User: What is the target?

Advisor: It is a Photobacterium protein of the bAvd family, associated with diversity-generating retroelements. The sequence may cover just one domain.

User: The binder is a 91-residue minibinder, and these are the sequences.

Target: MNYKKLKVWKDSYQQALDVYKAIDSCKDYSLKDQIRRSCISVPSNIAEGDERFSDKEAVRFFFIAKGSNGELVTQLMLARDLSYLRPSTANSLIQRAGHISAQLGALIRHRQKTYS

Starting binder: DSSSEAEKVERLRRRFERAEKRANKLYAKAKKAAKKSKKKAKGGKKGELLSLVRAAYRSAKRLLRKSPNNPKLISALVKVFERLIDEAESQ

Where is the site?

Advisor: Binder helices 2 and 3 lie against a helical surface of the target. It includes hydrophobic L31, V73, M77, L78 and L82, polar S30, Q34, T74, Q75 and S101, and charged K66, E71, R80 and D81. All structures and binding outcomes here are predicted, not measured.

User: The template is the best design so far, initially the starting binder. The first trial mutates S to F at position 59, R to K at 62 and L to E at 77. S59 touches target E71 and T74 and hydrogen-bonds to Q75, R62 meets Q34 and pairs with E71, and L77 touches L78. Stronger binder, weaker binder or no change?

Advisor: A much weaker binder, by prediction. F59 spreads across target L31, Q34, T74, Q75 and L78 without the hydrogen bond. K62 keeps the salt bridge, and E77 hydrogen-bonds to T74. Binder positions 52, 55 and 56 lose contacts, so the ring may prop helix 2 away. A charge beside target L78 may also hurt.

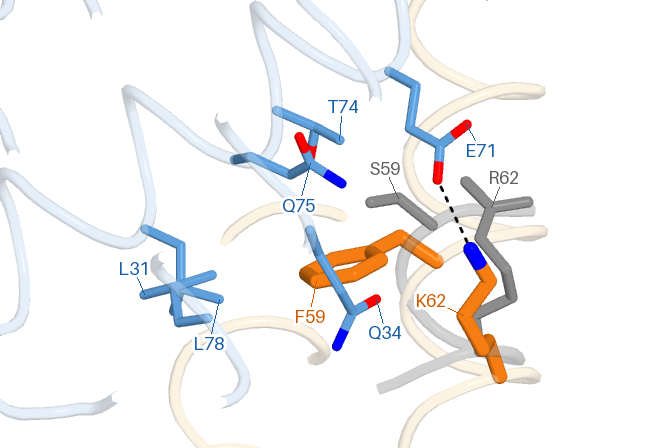
S59F and R62K near target L31, Q34, E71 and Q75, with old side chains gray, new ones orange and target residues blue. Dashes in these pictures mark polar contacts in a single prediction; the text goes by what most predictions agree on, which may be fewer bonds.

User: Next come R to K at position 14 in helix 1, and K to G at 38 and S to N at 67, both in loops. None has a steady target contact. Would this variant outcompete the template?

Advisor: Plausibly yes, and it becomes the template. N67 gains a hydrogen bond to target S30, while K14 and G38 make no lasting contact. The longer amide's reach may explain the gain, though the mutations are not separated.

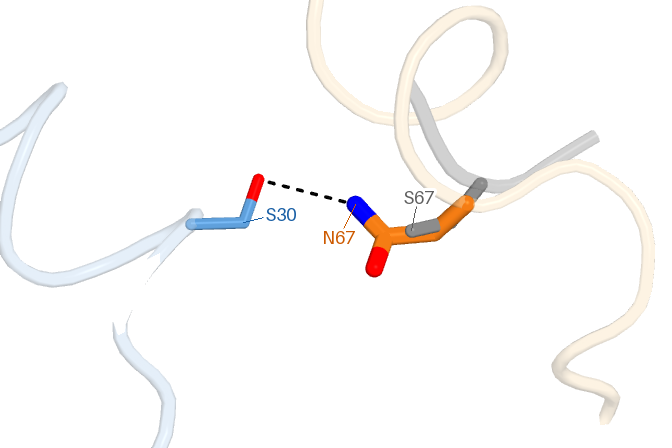
S67N beside target S30.

User: Report the expected outcome of E to K at position 17 in helix 1 and G to T at loop position 44. Neither engages the target.

Advisor: Likely comparable to the template, which stays. The new residues do not engage it either, which probably explains the tolerance.

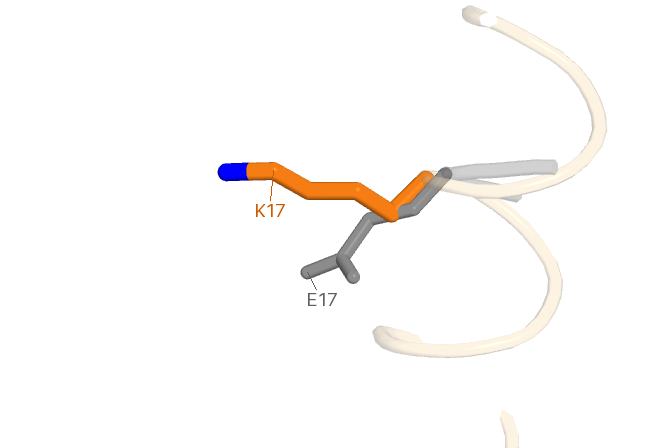
E17K, with no target residue near enough to draw.

User: R58 forms a salt bridge with target E71. R83 forms one with target D81 but sits near the like-charged R80. Is binding preserved, improved or reduced by R to K at position 58 and R to N at 83?

Advisor: Preserved, in the prediction, so the template stands. K58 only grazes E71, and N83 loses contact. These salt bridges seem dispensable here, although relief from R80's repulsion could offset their loss.

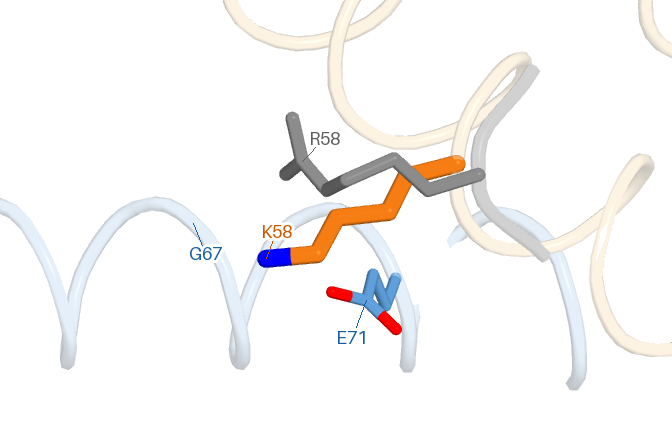
R58K near target G67 and E71.

User: Where do A to L at position 56, L to I at 63 and K to L at 72 leave the binder? A56 touches target T74, L63 meets L31 and Q34, and K72 rests against L82.

Advisor: Far behind the template, with no reliable predicted placement on the target. Leucine may be too large for the space beside T74, but any of the three could be responsible.

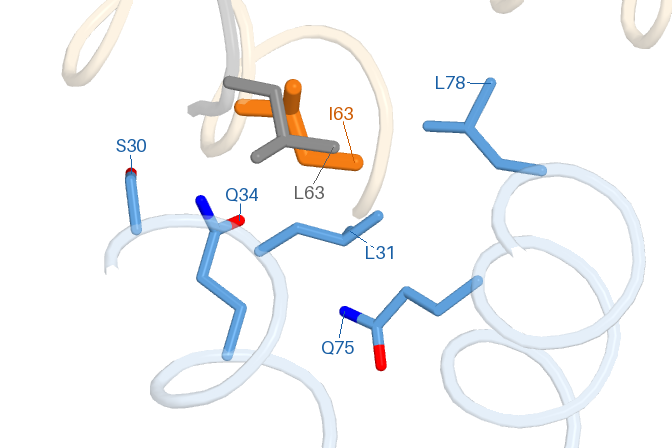
L63I near target L31, Q34 and L78.

User: A55 lies against target G70 and E71, and N67 bonds to S30. Is A to S at position 55 with N to Q at 67 stronger, weaker or unchanged?

Advisor: Predicted weaker. S55 keeps the same neighbors, while Q67 touches S30 but shifts its hydrogen bond to target D28. The hydroxyl may suit that snug spot poorly, or the longer amide may overshoot.

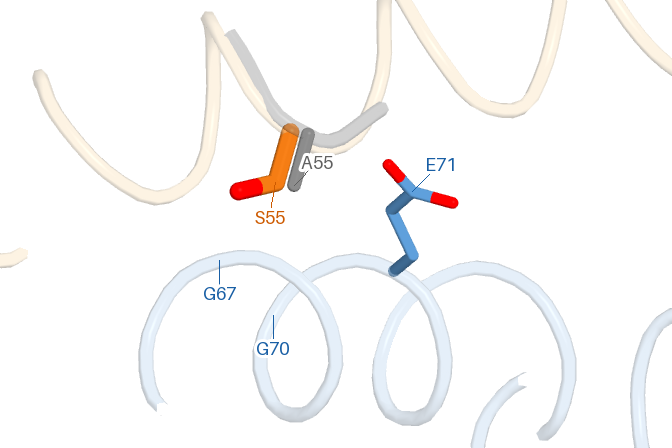
A55S against target G67, G70 and E71.

User: E48 has a salt bridge with target K66 and a hydrogen bond to S101. Would E to D at position 48, with A to V at 55 facing target G70, outcompete the template?

Advisor: No, it would plausibly lose by a wide margin, and its docking is uncertain. Aspartate may be too short to reach both partners, and branched valine may crowd the backbone at G70.

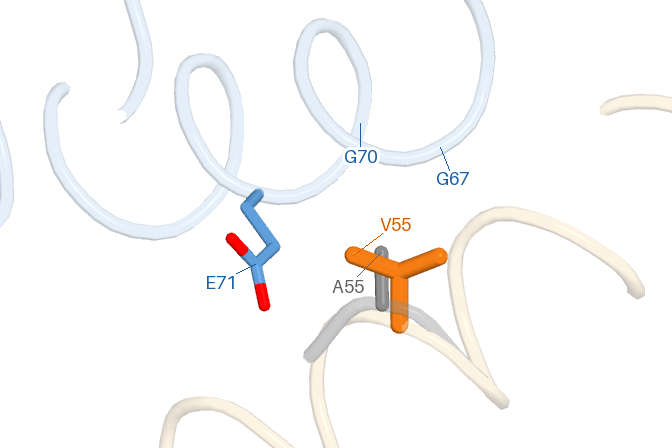
A55V facing target G67, G70 and E71.

User: What is expected from E to A at position 48 and L to Q at 63? The old residues meet target K66 and S101, and L31 and Q34, respectively.

Advisor: Likely severely impaired, with no dependable binding geometry. Alanine cannot make glutamate's polar bonds, and glutamine offers L31 a less hydrophobic partner. Either could matter.

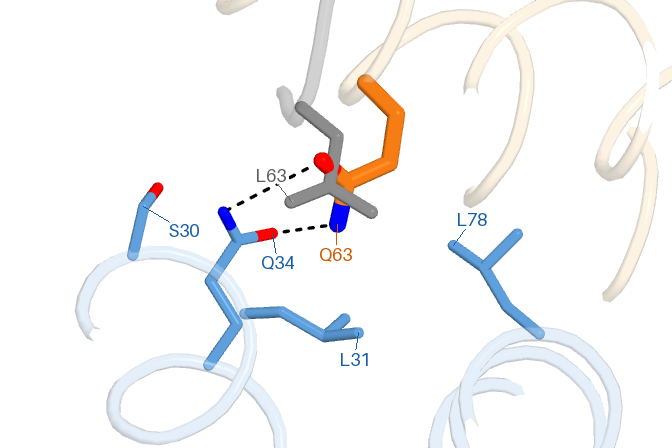
L63Q near target S30, L31 and Q34.

User: Now take K to P at position 45, L to K at 52 and S to A at 59. K45 has no steady contact, L52 covers target G70 and V73, and S59 bonds to Q75. Does binding hold, rise or fall?

Advisor: It is predicted to fall sharply. K52 merely brushes target T74, A59 touches E71 and T74 without the hydrogen bond, and binder E48 loses its bond to S101. Lost hydrophobic cover is a plausible cause, and P45, though not in contact, may disturb helix 2.

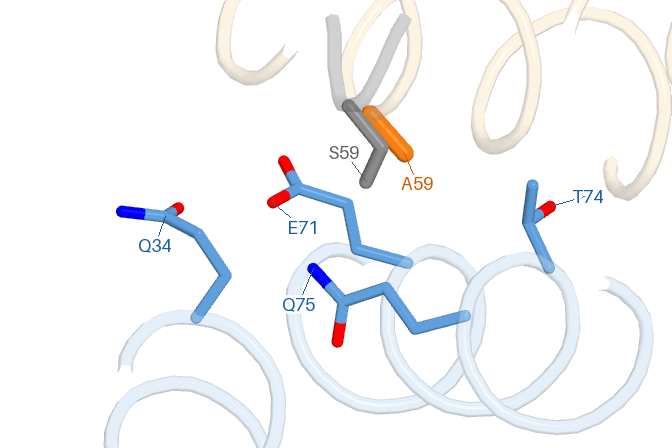
S59A near target E71, T74 and Q75.

User: R62 touches target Q34 and pairs with E71, and L63 meets L31 and Q34. Where does R to E at position 62 with L to M at 63 stand?

Advisor: Far behind the template in the prediction. M63 keeps leucine's partners, but E62 loses the salt bridge and hardly reaches Q34. Placing an acid near E71 is the likelier problem.

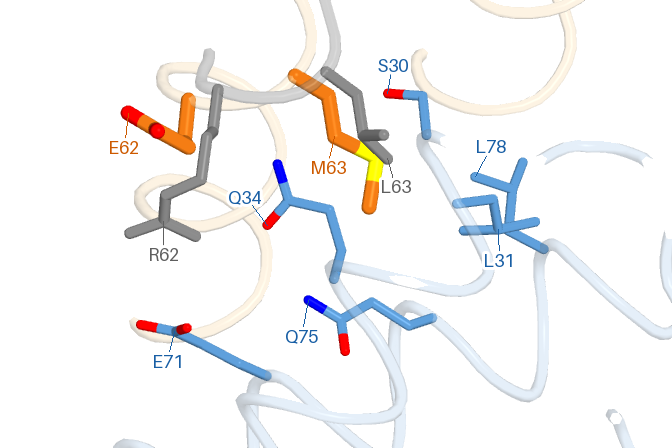
R62E and L63M near target L31, Q34 and E71.

User: Sort E to M at position 48 and L to N at 84 as stronger, weaker or unchanged. E48 holds target K66 and S101, and L84 touches M77.

Advisor: Much weaker by prediction, with no trustworthy complex. Methionine has no charge to offer K66, and asparagine is a short, polar neighbor for M77, so both ends of the interface may suffer.

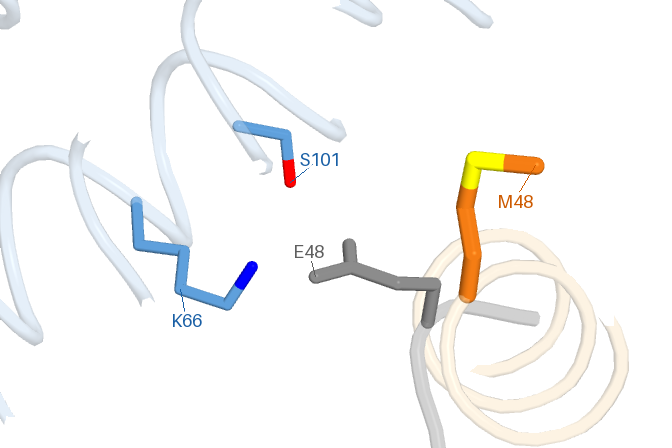
E48M near target K66 and S101.

User: Would A to N at position 56 and R to K at 62 beat the template? A56 touches target T74, and R62 meets Q34 and E71.

Advisor: Plausibly it would lose heavily. Both new residues keep those contacts, yet binder E48 loses its bonds to K66 and S101. Extra bulk at 56 may shift the helix, though lysine's part cannot be excluded.

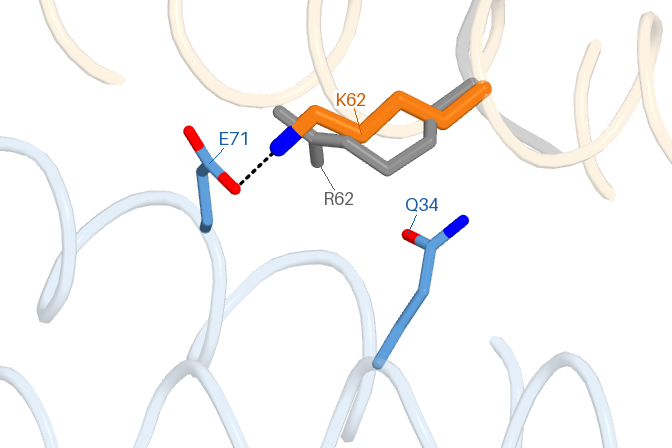
R62K near target Q34 and E71.

User: Report the outlook for A to V at position 55, R to K at 58 and R to V at 62. All three old residues contact target E71, with A55 also on G70 and R62 on Q34.

Advisor: Likely greatly impaired, and the binder finds no convincing placement. K58 appears in an earlier neutral trial, so suspicion falls on crowding at 55 or the missing charge at 62.

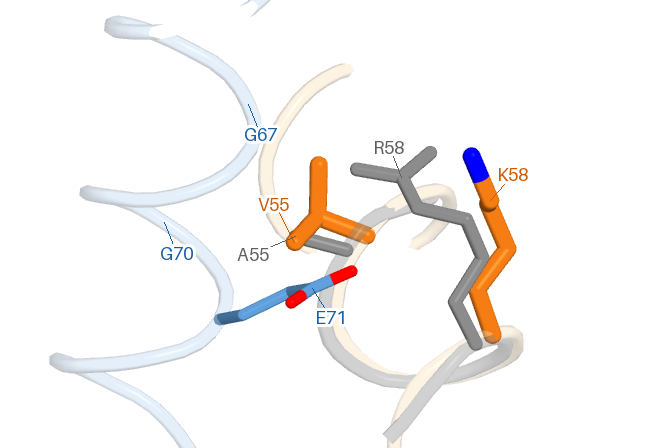
A55V and R58K near target G67, G70 and E71.

User: The binder's own K66 skims target S30, while R83 pairs with D81 near R80. Is binding preserved, improved or reduced by K to R at position 66 and R to I at 83?

Advisor: Greatly reduced, the prediction says. R66 still skims S30, and I83 loses contact. N83 also loses contact in a trial with no such penalty, so the contacts do not explain this drop.

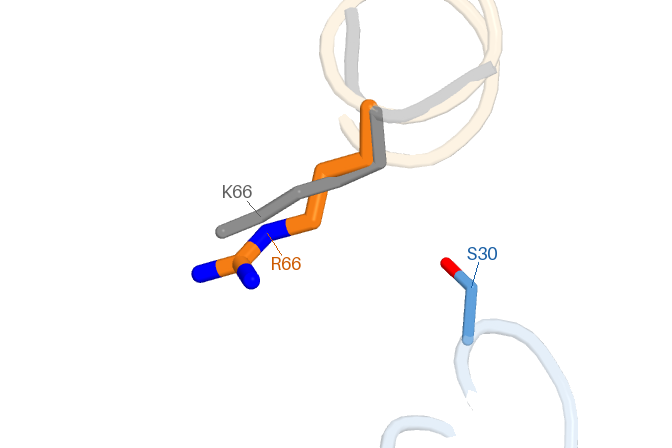
Binder mutation K66R beside target S30.

User: How do E to H at position 48, K to W at 72 and L to T at 84 compare with the template? The old residues meet target K66 and S101, L82, and M77, respectively.

Advisor: They are predicted far behind, and the binding arrangement is unresolved. Histidine lacks the negative charge, tryptophan may crowd L82, and threonine may fall short of M77. Their effects cannot be separated.

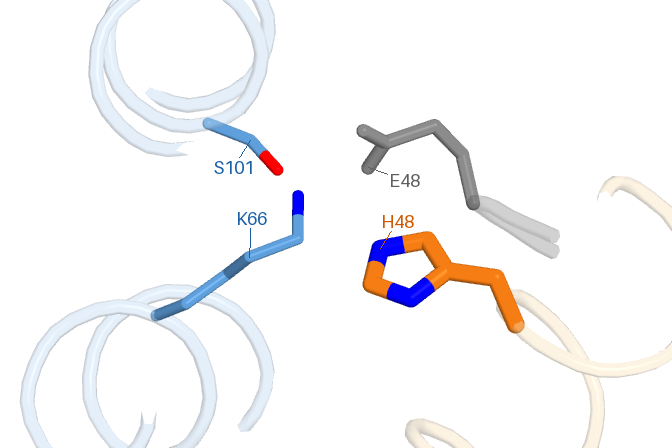
E48H near target K66 and S101, with the variant laid onto the earlier design's pose.

User: In helix 3, I74 has no steady target contact, and L77 touches target L78. Is I to H at position 74 with L to I at 77 stronger, weaker or unchanged?

Advisor: A stronger binder by prediction, and the new template. H74 makes no lasting contact, and I77 still touches L78. Isoleucine may fit that hydrophobic patch better, but the contacts do not show which mutation helps.

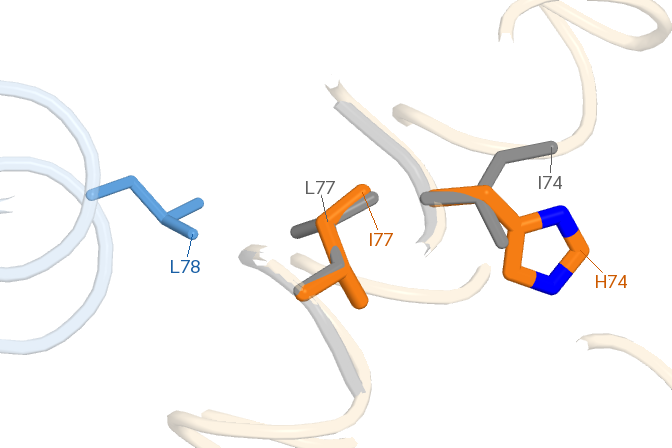
L77I and I74H, with target L78.

User: Would E to V at position 48, R to K at 58 and V to A at 80 outcompete this template? E48 holds target K66 and S101, R58 pairs with E71, and V80 covers M77 and L78.

Advisor: No, it would plausibly lose badly, with no credible docking. Valine cannot supply the polar bonds at 48, and alanine may leave a gap over M77 and L78.

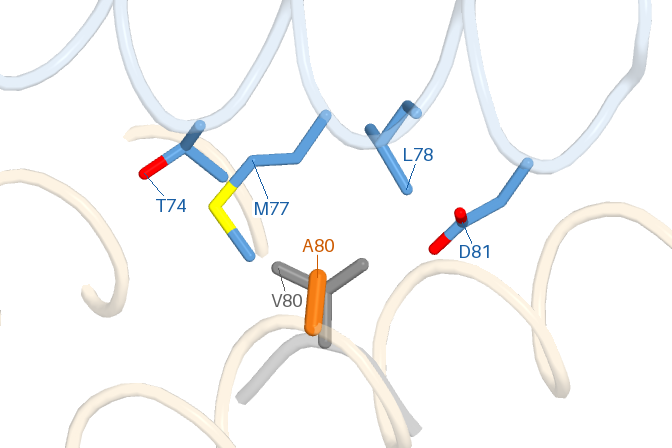
V80A near target T74, M77, L78 and D81.

User: What is expected from K to E at position 8 in helix 1 and K to V at loop position 42? Neither lysine engages the target.

Advisor: Likely comparable, so the template stays. Both replacements remain out of steady contact, which probably makes their charge unimportant to the interface.

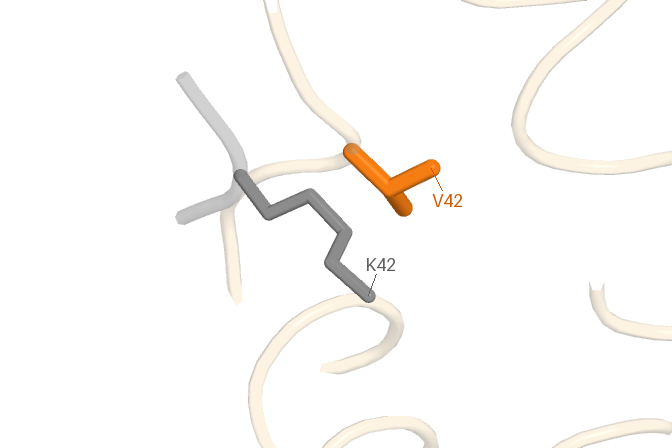
K42V, with no target residue close enough to draw.

User: Which design is best overall, and what does this target want?

Advisor: The best carries R to K at position 14, K to G at 38, S to N at 67, I to H at 74 and L to I at 77. It is predicted to bind better than the start, with a confidently modelled interface.

Final binder: DSSSEAEKVERLRKRFERAEKRANKLYAKAKKAAKKSGKKAKGGKKGELLSLVRAAYRSAKRLLRKNPNNPKLHSAIVKVFERLIDEAESQ

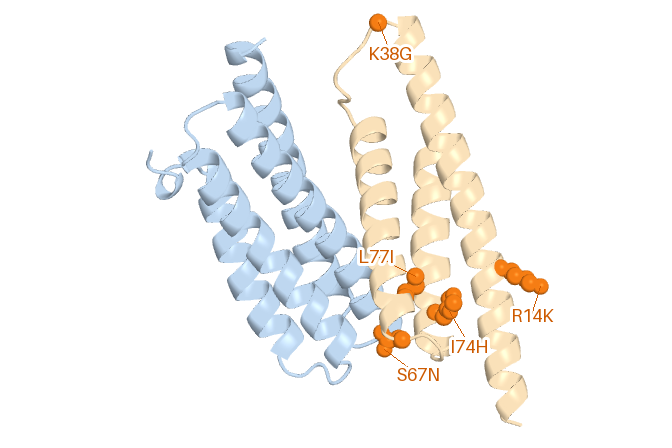
The final complex, with the target pale blue, the binder pale orange and side chains changed from the start as orange spheres.

Because every trial combines mutations, preferences at single positions are inferences. On binder helix 2, the predictions favor glutamate at 48 for target K66 and S101, small alanines at 55 and 56 against G70 and T74, serine at 59 for Q75, and arginine at 62 for E71. Leucines at 52 and 63 cover target V73 and L31, and asparagine at loop position 67 reaches S30.

On helix 3, they favor hydrophobic I77, V80 and L84 over target M77 and L78, with K72 and A76 against L82. Lysine at 58 and the tested changes in helix 1 look tolerable. The predictions argue against replacing E48, adding bulk at 55, 56 or 59, putting an acid at 62, and making the hydrophobic contacts polar.